User: The target is a VOC domain-containing protein, or possibly one domain of it: MAAPFRKLEYLYVGTSDFERDLAYYRDVLKAELVWNLTGFGAHVAAFKVGLGPLLLIADHRPAPSCMPVYAVEDLDAAVRALKKRGWKPHGGRIEIPNGPCQPFEDPSGNRFAIFENVRPNVFR

The starting design is an 87-residue minibinder: MSEEEEEELKEELELYAELAKRDVGNIFGDDDEELVEDFDEMLERRVERAANGNGEDLEELLNQILLFQWGILFSDDEEEIREMVRQ

Here is the predicted structure of the unmutated complex.
């Protein structure tokens, strides 16, 4: 049975200086700024850097860090199938704007998340 | 913006505001009831103002609530989450 991961939707990257890094992605990398939001003490900007996932820079994540976020077709089914293979979640299920989401870590401690995209037009 | 689009944003705002309150209650409800109550009251007040066009922008508040939910996902630090709740 193939892995349940359908699409890498987001890369969530920490920044130690939001304005400096915003300018870097915009001016040096020539990435397309999709949105730039401030709220609840955090700054996050989303960029299209190529044809892949949306890249988010955020000042409420450790820097450096990068968290891949994958869409799955059915989160409950994906979690059940993965648990049969020795996979373990990291912490509880949470709600992100697109839908329910389950963080996990690989054996080396790299953070990931999977989510079910029940609200596909958020921020798009 | 059409009336239909505005009504959809109000529905989304109500949904995401309830989800945010639920998350805060789940994280802090046993340990800091005052923080939960203050957040709920603040968010309900802002949602009401946005829905009535009274000093709060509907789309901006919705985007801030969505950002808050992503912040919970990506923070490993309860104190950082607590500071977000207080904003």
């Amino acid at each position: 049975m193939a892995a349940p991961f359908r699409k890498l939707e987001y890369l969530y990257v920490g920044t130690s200086d939001f304005e400096r890094d915003l300018a870097y992605y915009r001016d040096v990398l020539k990435a397309e700024l999709v949105w730039n939001l401030t709220g609840f003490g955090a700054h996050v900007a989303a960029f299209k850097v190529g044809l892949g996932p949306l890249l988010l820079i955020a000042d409420h994540r450790p820097a450096p860090s990068c968290m891949p976020v994958y869409a799955v077709e059915d989160l409950d089914a994906a979690v059940r199938a993965l648990k049969k293979r020795g996979w373990k979640p990291h912490g509880g299920r949470i709600e992100i704007p697109n839908g329910p989401c389950q963080p996990f870590e690989d054996p080396s401690g790299n953070r990931f998340a999977i989510f079910e995209n029940v609200r596909p037009n958020v921020f798009r | 913006m059409s009336e239909e689009e505005e009504e959809e944003l109000k529905e989304e705002l109500e949904l995401y505001a309830e989800l945010a309150k639920r998350d805060v209650g789940n994280i802090f409800g046993d340990d800091d009831e005052e923080l939960v109550e203050d957040f709920d009251e603040m968010l309900e007040r802002r949602v009401e103002r946005a829905a009535n066009g009274n000093g709060e922008d509907l789309e901006e508040l919705l985007n801030q609530i969505l950002l808050f939910q992503w912040g919970i996902l990506f923070s490993d630090d309860e104190e950082e989450i607590r500071e977000m709740v207080r904003q």

What does the site look like?

Model: Target strands supply residues such as Y12, L37, M67, I94, E95 and R111, while its loops add F40, H60, R61, P97, R119 and F123. All structures and binding changes here are computed, not measured. Each candidate is compared with the reference, the best design so far. That is initially the starting binder, which the model cannot place with confidence.

User: What does Y16H do, in the binder's first helix? Without a reliable pose, Y16 has no assigned contacts.

Model: It scores far above the start and becomes the reference. H16 rests against target P97 and R119. The smaller ring may fit better there, though there is no earlier pose to compare.

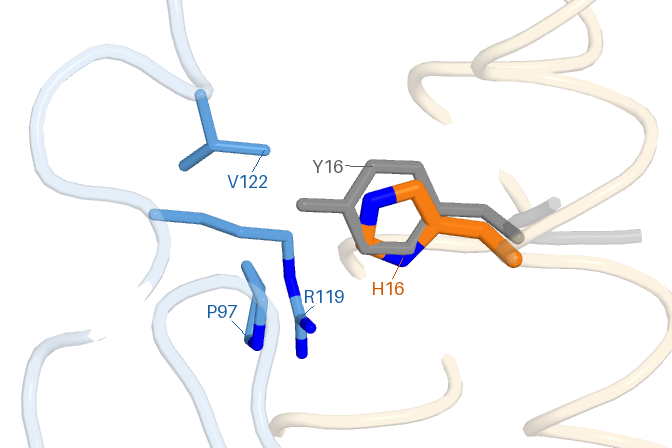
Y16H near target P97, R119 and V122, with the old side chain gray, the new one orange and target residues blue. These views use one predicted model apiece and draw its polar contacts as dashes; a bond that most other predictions lack is treated as absent in the text.

User: Binder F68, in helix 3, lies against target F40. What about F68D?

Model: Predicted affinity falls sharply, and the binder no longer has a dependable pose. A small, charged aspartate is probably a poor substitute for one aromatic ring meeting another. F68 stays.

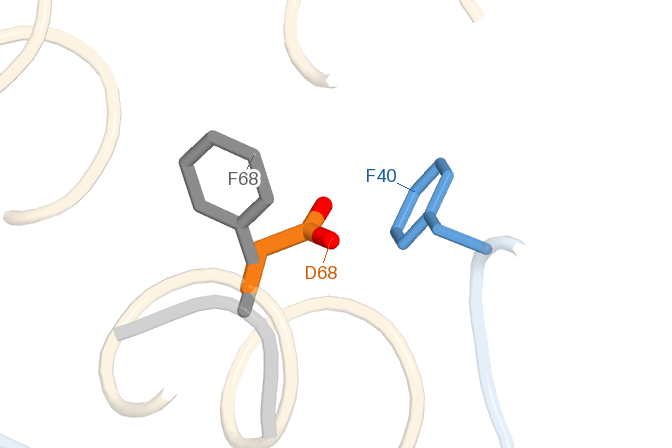
F68D beside target F40.

User: And F74W? Binder F74, in the loop after helix 3, contacts target Y12, V13, A58, H60 and R61, with a backbone hydrogen bond to R61.

Model: It scores about level with the reference, which is unchanged. W74 keeps that bond and most neighbors, trading target A58 for S65 and M67. The pocket seems to accept either ring.

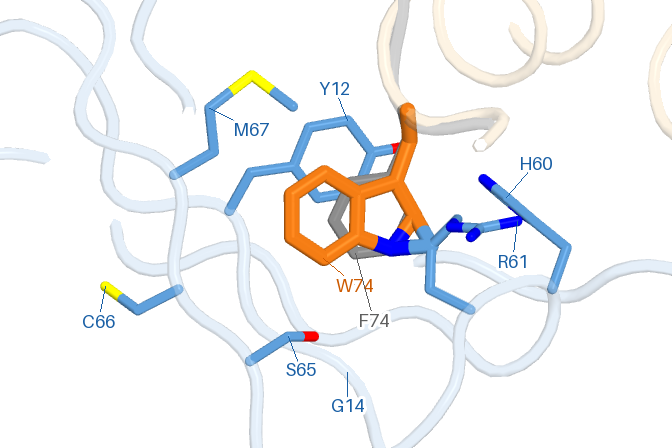
F74W among target Y12, H60, R61, S65 and M67.

User: Binder G71, in helix 3, only grazes target Y12 and H60. How does G71I fare?

Model: It comes out ahead in the prediction and is carried forward. I71 meets target F40 and H60, and binder L67 also reaches F40, although binder L73 loses target P103 and A113. Isoleucine likely fills space that glycine leaves empty, and may steady the helix.

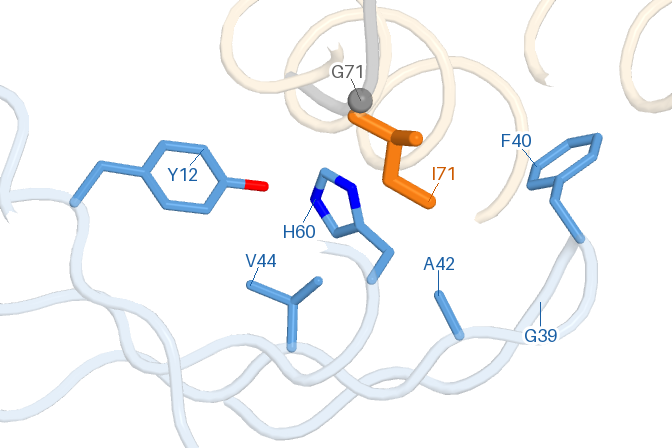
G71I with target Y12, F40, A42 and H60.

User: What if F68Y replaces the binder ring that leans on target F40?

Model: This scores far below the reference and is dropped. Y68 still touches target F40, but binder L67 loses that contact and binder W70 loses a backbone hydrogen bond to target Y12. As with aspartate, a polar group may be unwelcome here, though the contacts hardly explain so large a drop.

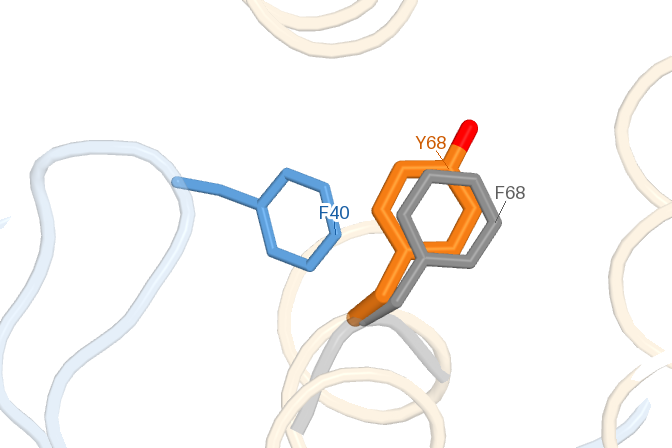
F68Y next to target F40.

User: How about I72F/S75E? Binder I72 brushes target I94, and binder S75 is in slight contact with target H60, R61 and R111.

Model: Predicted affinity falls, so neither is kept. F72 still only skims target I94, and E75 forms no salt bridge. Hydrogen bonds from binder Q64 and W70 to target T38 and Y12 disappear. The added bulk may shift the binder, but either swap could be responsible.

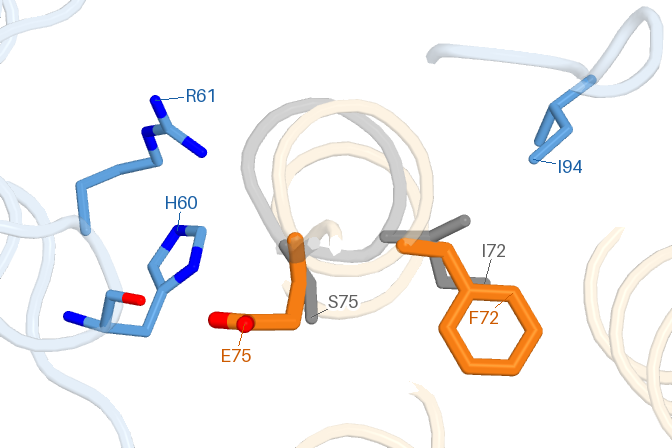
I72F/S75E near target H60, R61 and I94.

User: Binder L19 in helix 1 touches target E95, and binder L66 in helix 3 touches target P97, V122 and F123. What happens with L19F/L66F?

Model: The pair scores above the reference and replaces it. F19 reaches target R119 as well as E95, while F66 keeps the leucine's partners. Broader rings plausibly cover the arginine and the hydrophobic patch better, though their contributions cannot be separated.

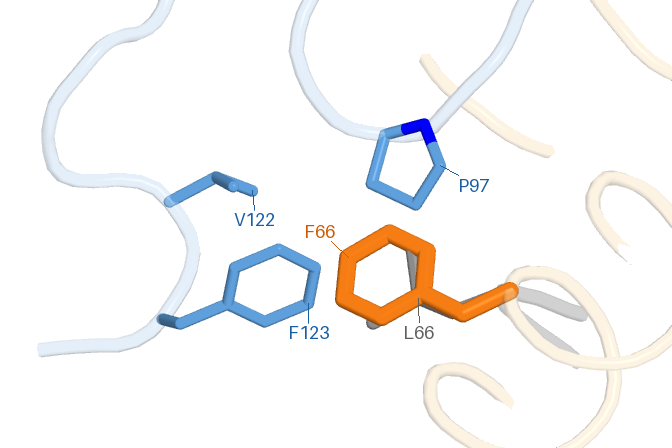
L66F against target P97, V122 and F123.

User: Consider L67V/D76E/M84H. Binder L67 lies along target L37, T38, G39, F40 and V44. Binder D76 forms salt bridges with target R61 and R111, and binder M84, in helix 4, touches target F40.

Model: Predicted affinity rises, and all three swaps are adopted. V67 retains target L37, T38 and G39, exchanging F40 and V44 for A42. E76 pairs only with target R61, and H84 hydrogen-bonds to the backbone of target F40. Binder F39 and Q64 now contact F40 too. A closer fit around that target loop may account for the gain, with no single swap isolated.

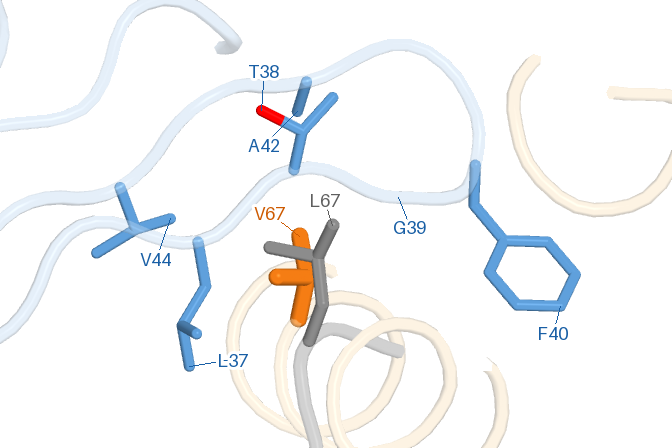
L67V beside target L37, T38, G39, F40 and A42.

User: What about W70L/F74W? Binder W70 spreads across target Y10, Y12, W35, L56, I96, P97 and F123. Binder F74 contacts target Y12, V13, G14, H60, R61 and M67, and its backbone bonds to R61.

Model: Together they come out ahead in the prediction, giving a new reference. L70 touches just target Y12 and P97. W74 gives up the backbone bond and target G14 and H60, but adds S65, C66 and R111. Binder Q69 gains a hydrogen bond to the backbone of target E95, and binder E80 a salt bridge to target R61. F74W alone is neutral in an earlier setting, so shrinking position 70 may let the larger ring settle.

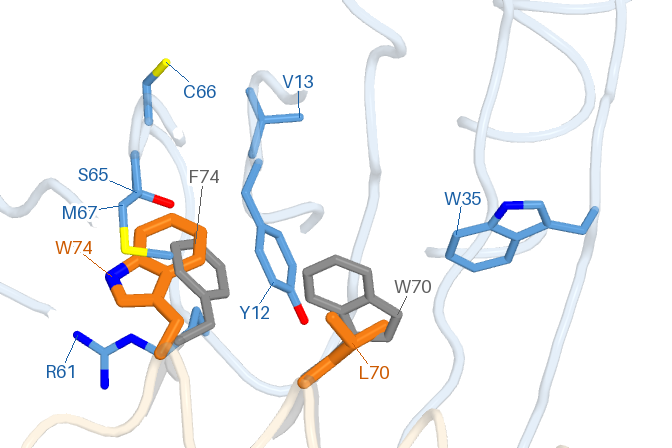
W70L/F74W among target Y12, V13, W35, R61, S65, C66 and M67.

User: And F19K/F68Y/I72F? Binder F19 sits against target E95 and R119, binder F68 against target F40, and binder I72 against target I94.

Model: The candidate comes out far behind in the prediction and is set aside. K19 makes a salt bridge with target E95 but leaves R119, while Y68 and F72 keep their partners. The new bonds from binder Q69 and E80 vanish. F68Y is very costly alone and could explain much of this, so the lysine's effect is unclear.

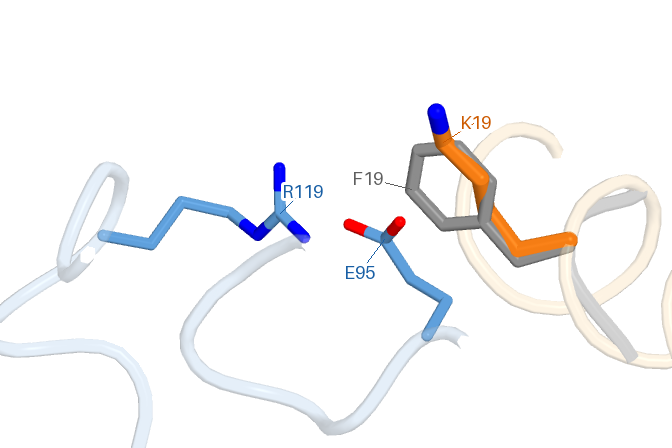
F19K near target E95 and R119.

User: Binder S75 now hydrogen-bonds through its backbone to target R111. What does S75A change?

Model: Predicted affinity holds about steady, and the reference keeps serine. A75 makes the same backbone bond, suggesting that the hydroxyl contributes little.

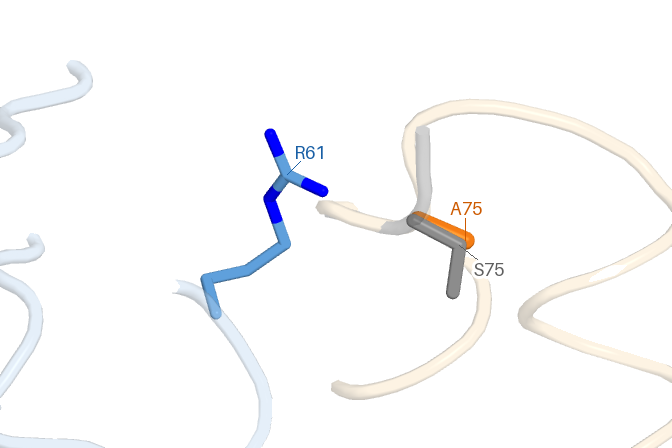
S75A beside target R61.

User: How does V67W/H84W do? Binder V67 nestles against target L37, T38, G39 and A42, and binder H84 bonds to the backbone of target F40.

Model: Predicted affinity falls a long way, and both swaps are discarded. Each tryptophan touches target F40, but the hydrogen bond at 84 is gone, binder F39 and Q64 lose F40, and Q64 also loses target G39. The large rings probably crowd this loop, with the blame uncertain between them.

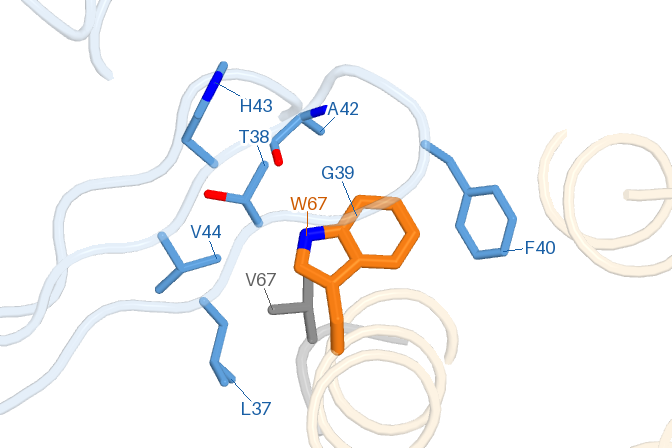
V67W along target L37, T38, G39, F40 and A42.

User: What of S75T/E76M, where binder S75 has its backbone bond to target R111 and binder E76 its salt bridge to target R61?

Model: It scores below the reference, which stands. Both interactions disappear: T75 only grazes target H60 and R61, and M76 lies against target H90 and R111. Branching at 75 might distort the binder loop, or the missing charge at 76 might matter.

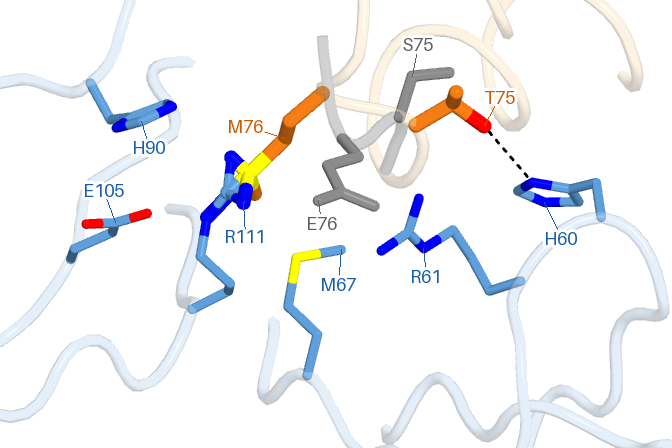
S75T/E76M near target H60, R61, H90 and R111.

User: Take V67K/W74D/S75E. Binder V67 touches target L37, T38, G39 and A42. Binder W74 contacts target Y12, V13, R61, S65, C66, M67 and R111, and binder S75 bonds to R111.

Model: This comes out far behind in the prediction, with no trustworthy pose, and is rejected. Putting charges in place of hydrophobic anchors likely makes burial costly, although the three swaps cannot be judged individually.

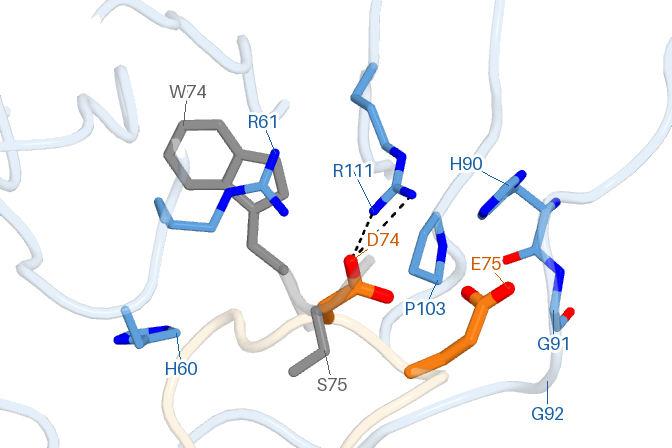
W74D/S75E near target H60, R61, P103 and R111.

User: Binder E76 and E80 both form salt bridges with target R61. What does E76K/E80D do?

Model: The two designs score about the same, so the reference remains. D80 preserves its salt bridge, and K76 simply lies against target R61. An acid at 76 therefore seems dispensable, at least with aspartate at 80.

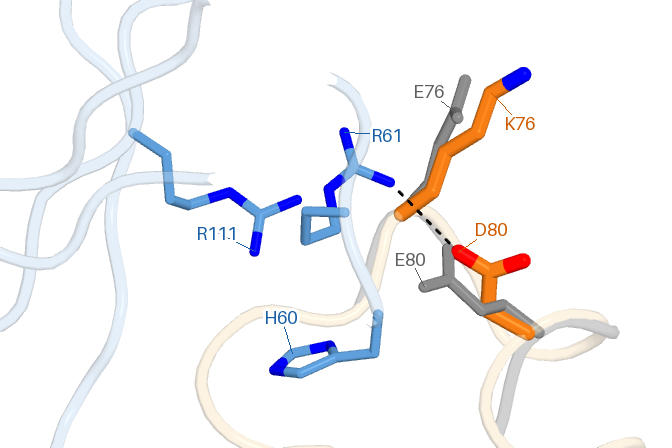
E76K/E80D around target H60, R61 and R111.

User: And L70V/S75D? Binder L70 touches target Y12 and P97, and binder S75 has the backbone bond to target R111.

Model: Predicted affinity falls, and the swaps are not kept. V70 holds target Y12 but loses P97, while D75 loses the bond and only brushes target H60, R61 and R111. Valine may be too short, or aspartate may unsettle the loop.

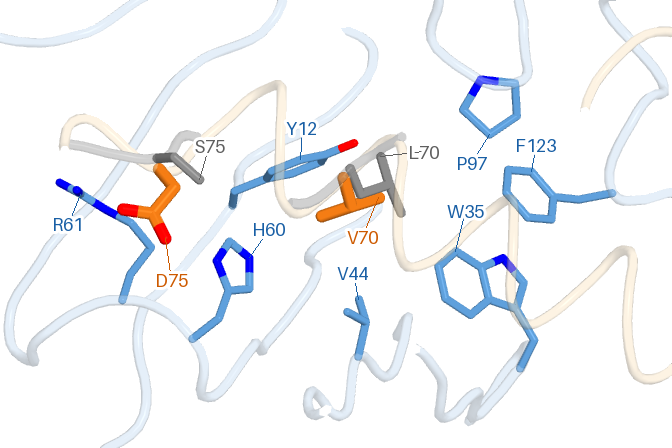
L70V/S75D with target Y12, H60, R61 and P97.

User: Which design is best overall?

Model: The one carrying Y16H/L19F/L66F/L67V/W70L/G71I/F74W/D76E/M84H. It has a confidently modelled interface and scores far above the start.

Its sequence is: MSEEEEEELKEELELHAEFAKRDVGNIFGDDDEELVEDFDEMLERRVERAANGNGEDLEELLNQIFVFQLIILWSEDEEEIREHVRQ

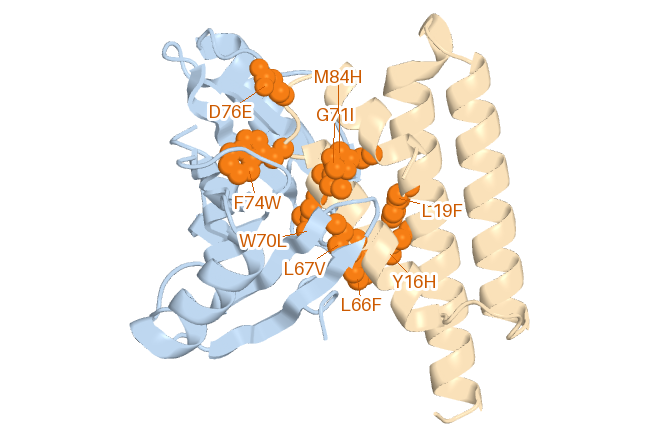
The whole final complex, with the target pale blue, the binder pale orange and side chains that differ from the start as orange spheres.

User: What does this target want from a binder?

Model: The predictions favor a largely hydrophobic face along helix 3 and the following loop. Around target F40 and its neighbors, that means phenylalanine at binder 68, isoleucine at 71 and a compact valine at 67, with histidine at 84 bonding to the target backbone. Near target Y12, they favor leucine at 70 together with a large aromatic at 74. Binder H16, F19 and F66 cover the patch around target P97, R119 and F123. A small residue at binder 75 preserves the backbone bond to target R111, and an acid at 80 pairs with target R61.

The clearest thing to avoid is aspartate or tyrosine at binder 68. On weaker evidence from combined swaps, the predictions also disfavor charges at 67 and 74, tryptophans at 67 and 84, phenylalanine at 72, valine at 70, and anything larger than serine at 75.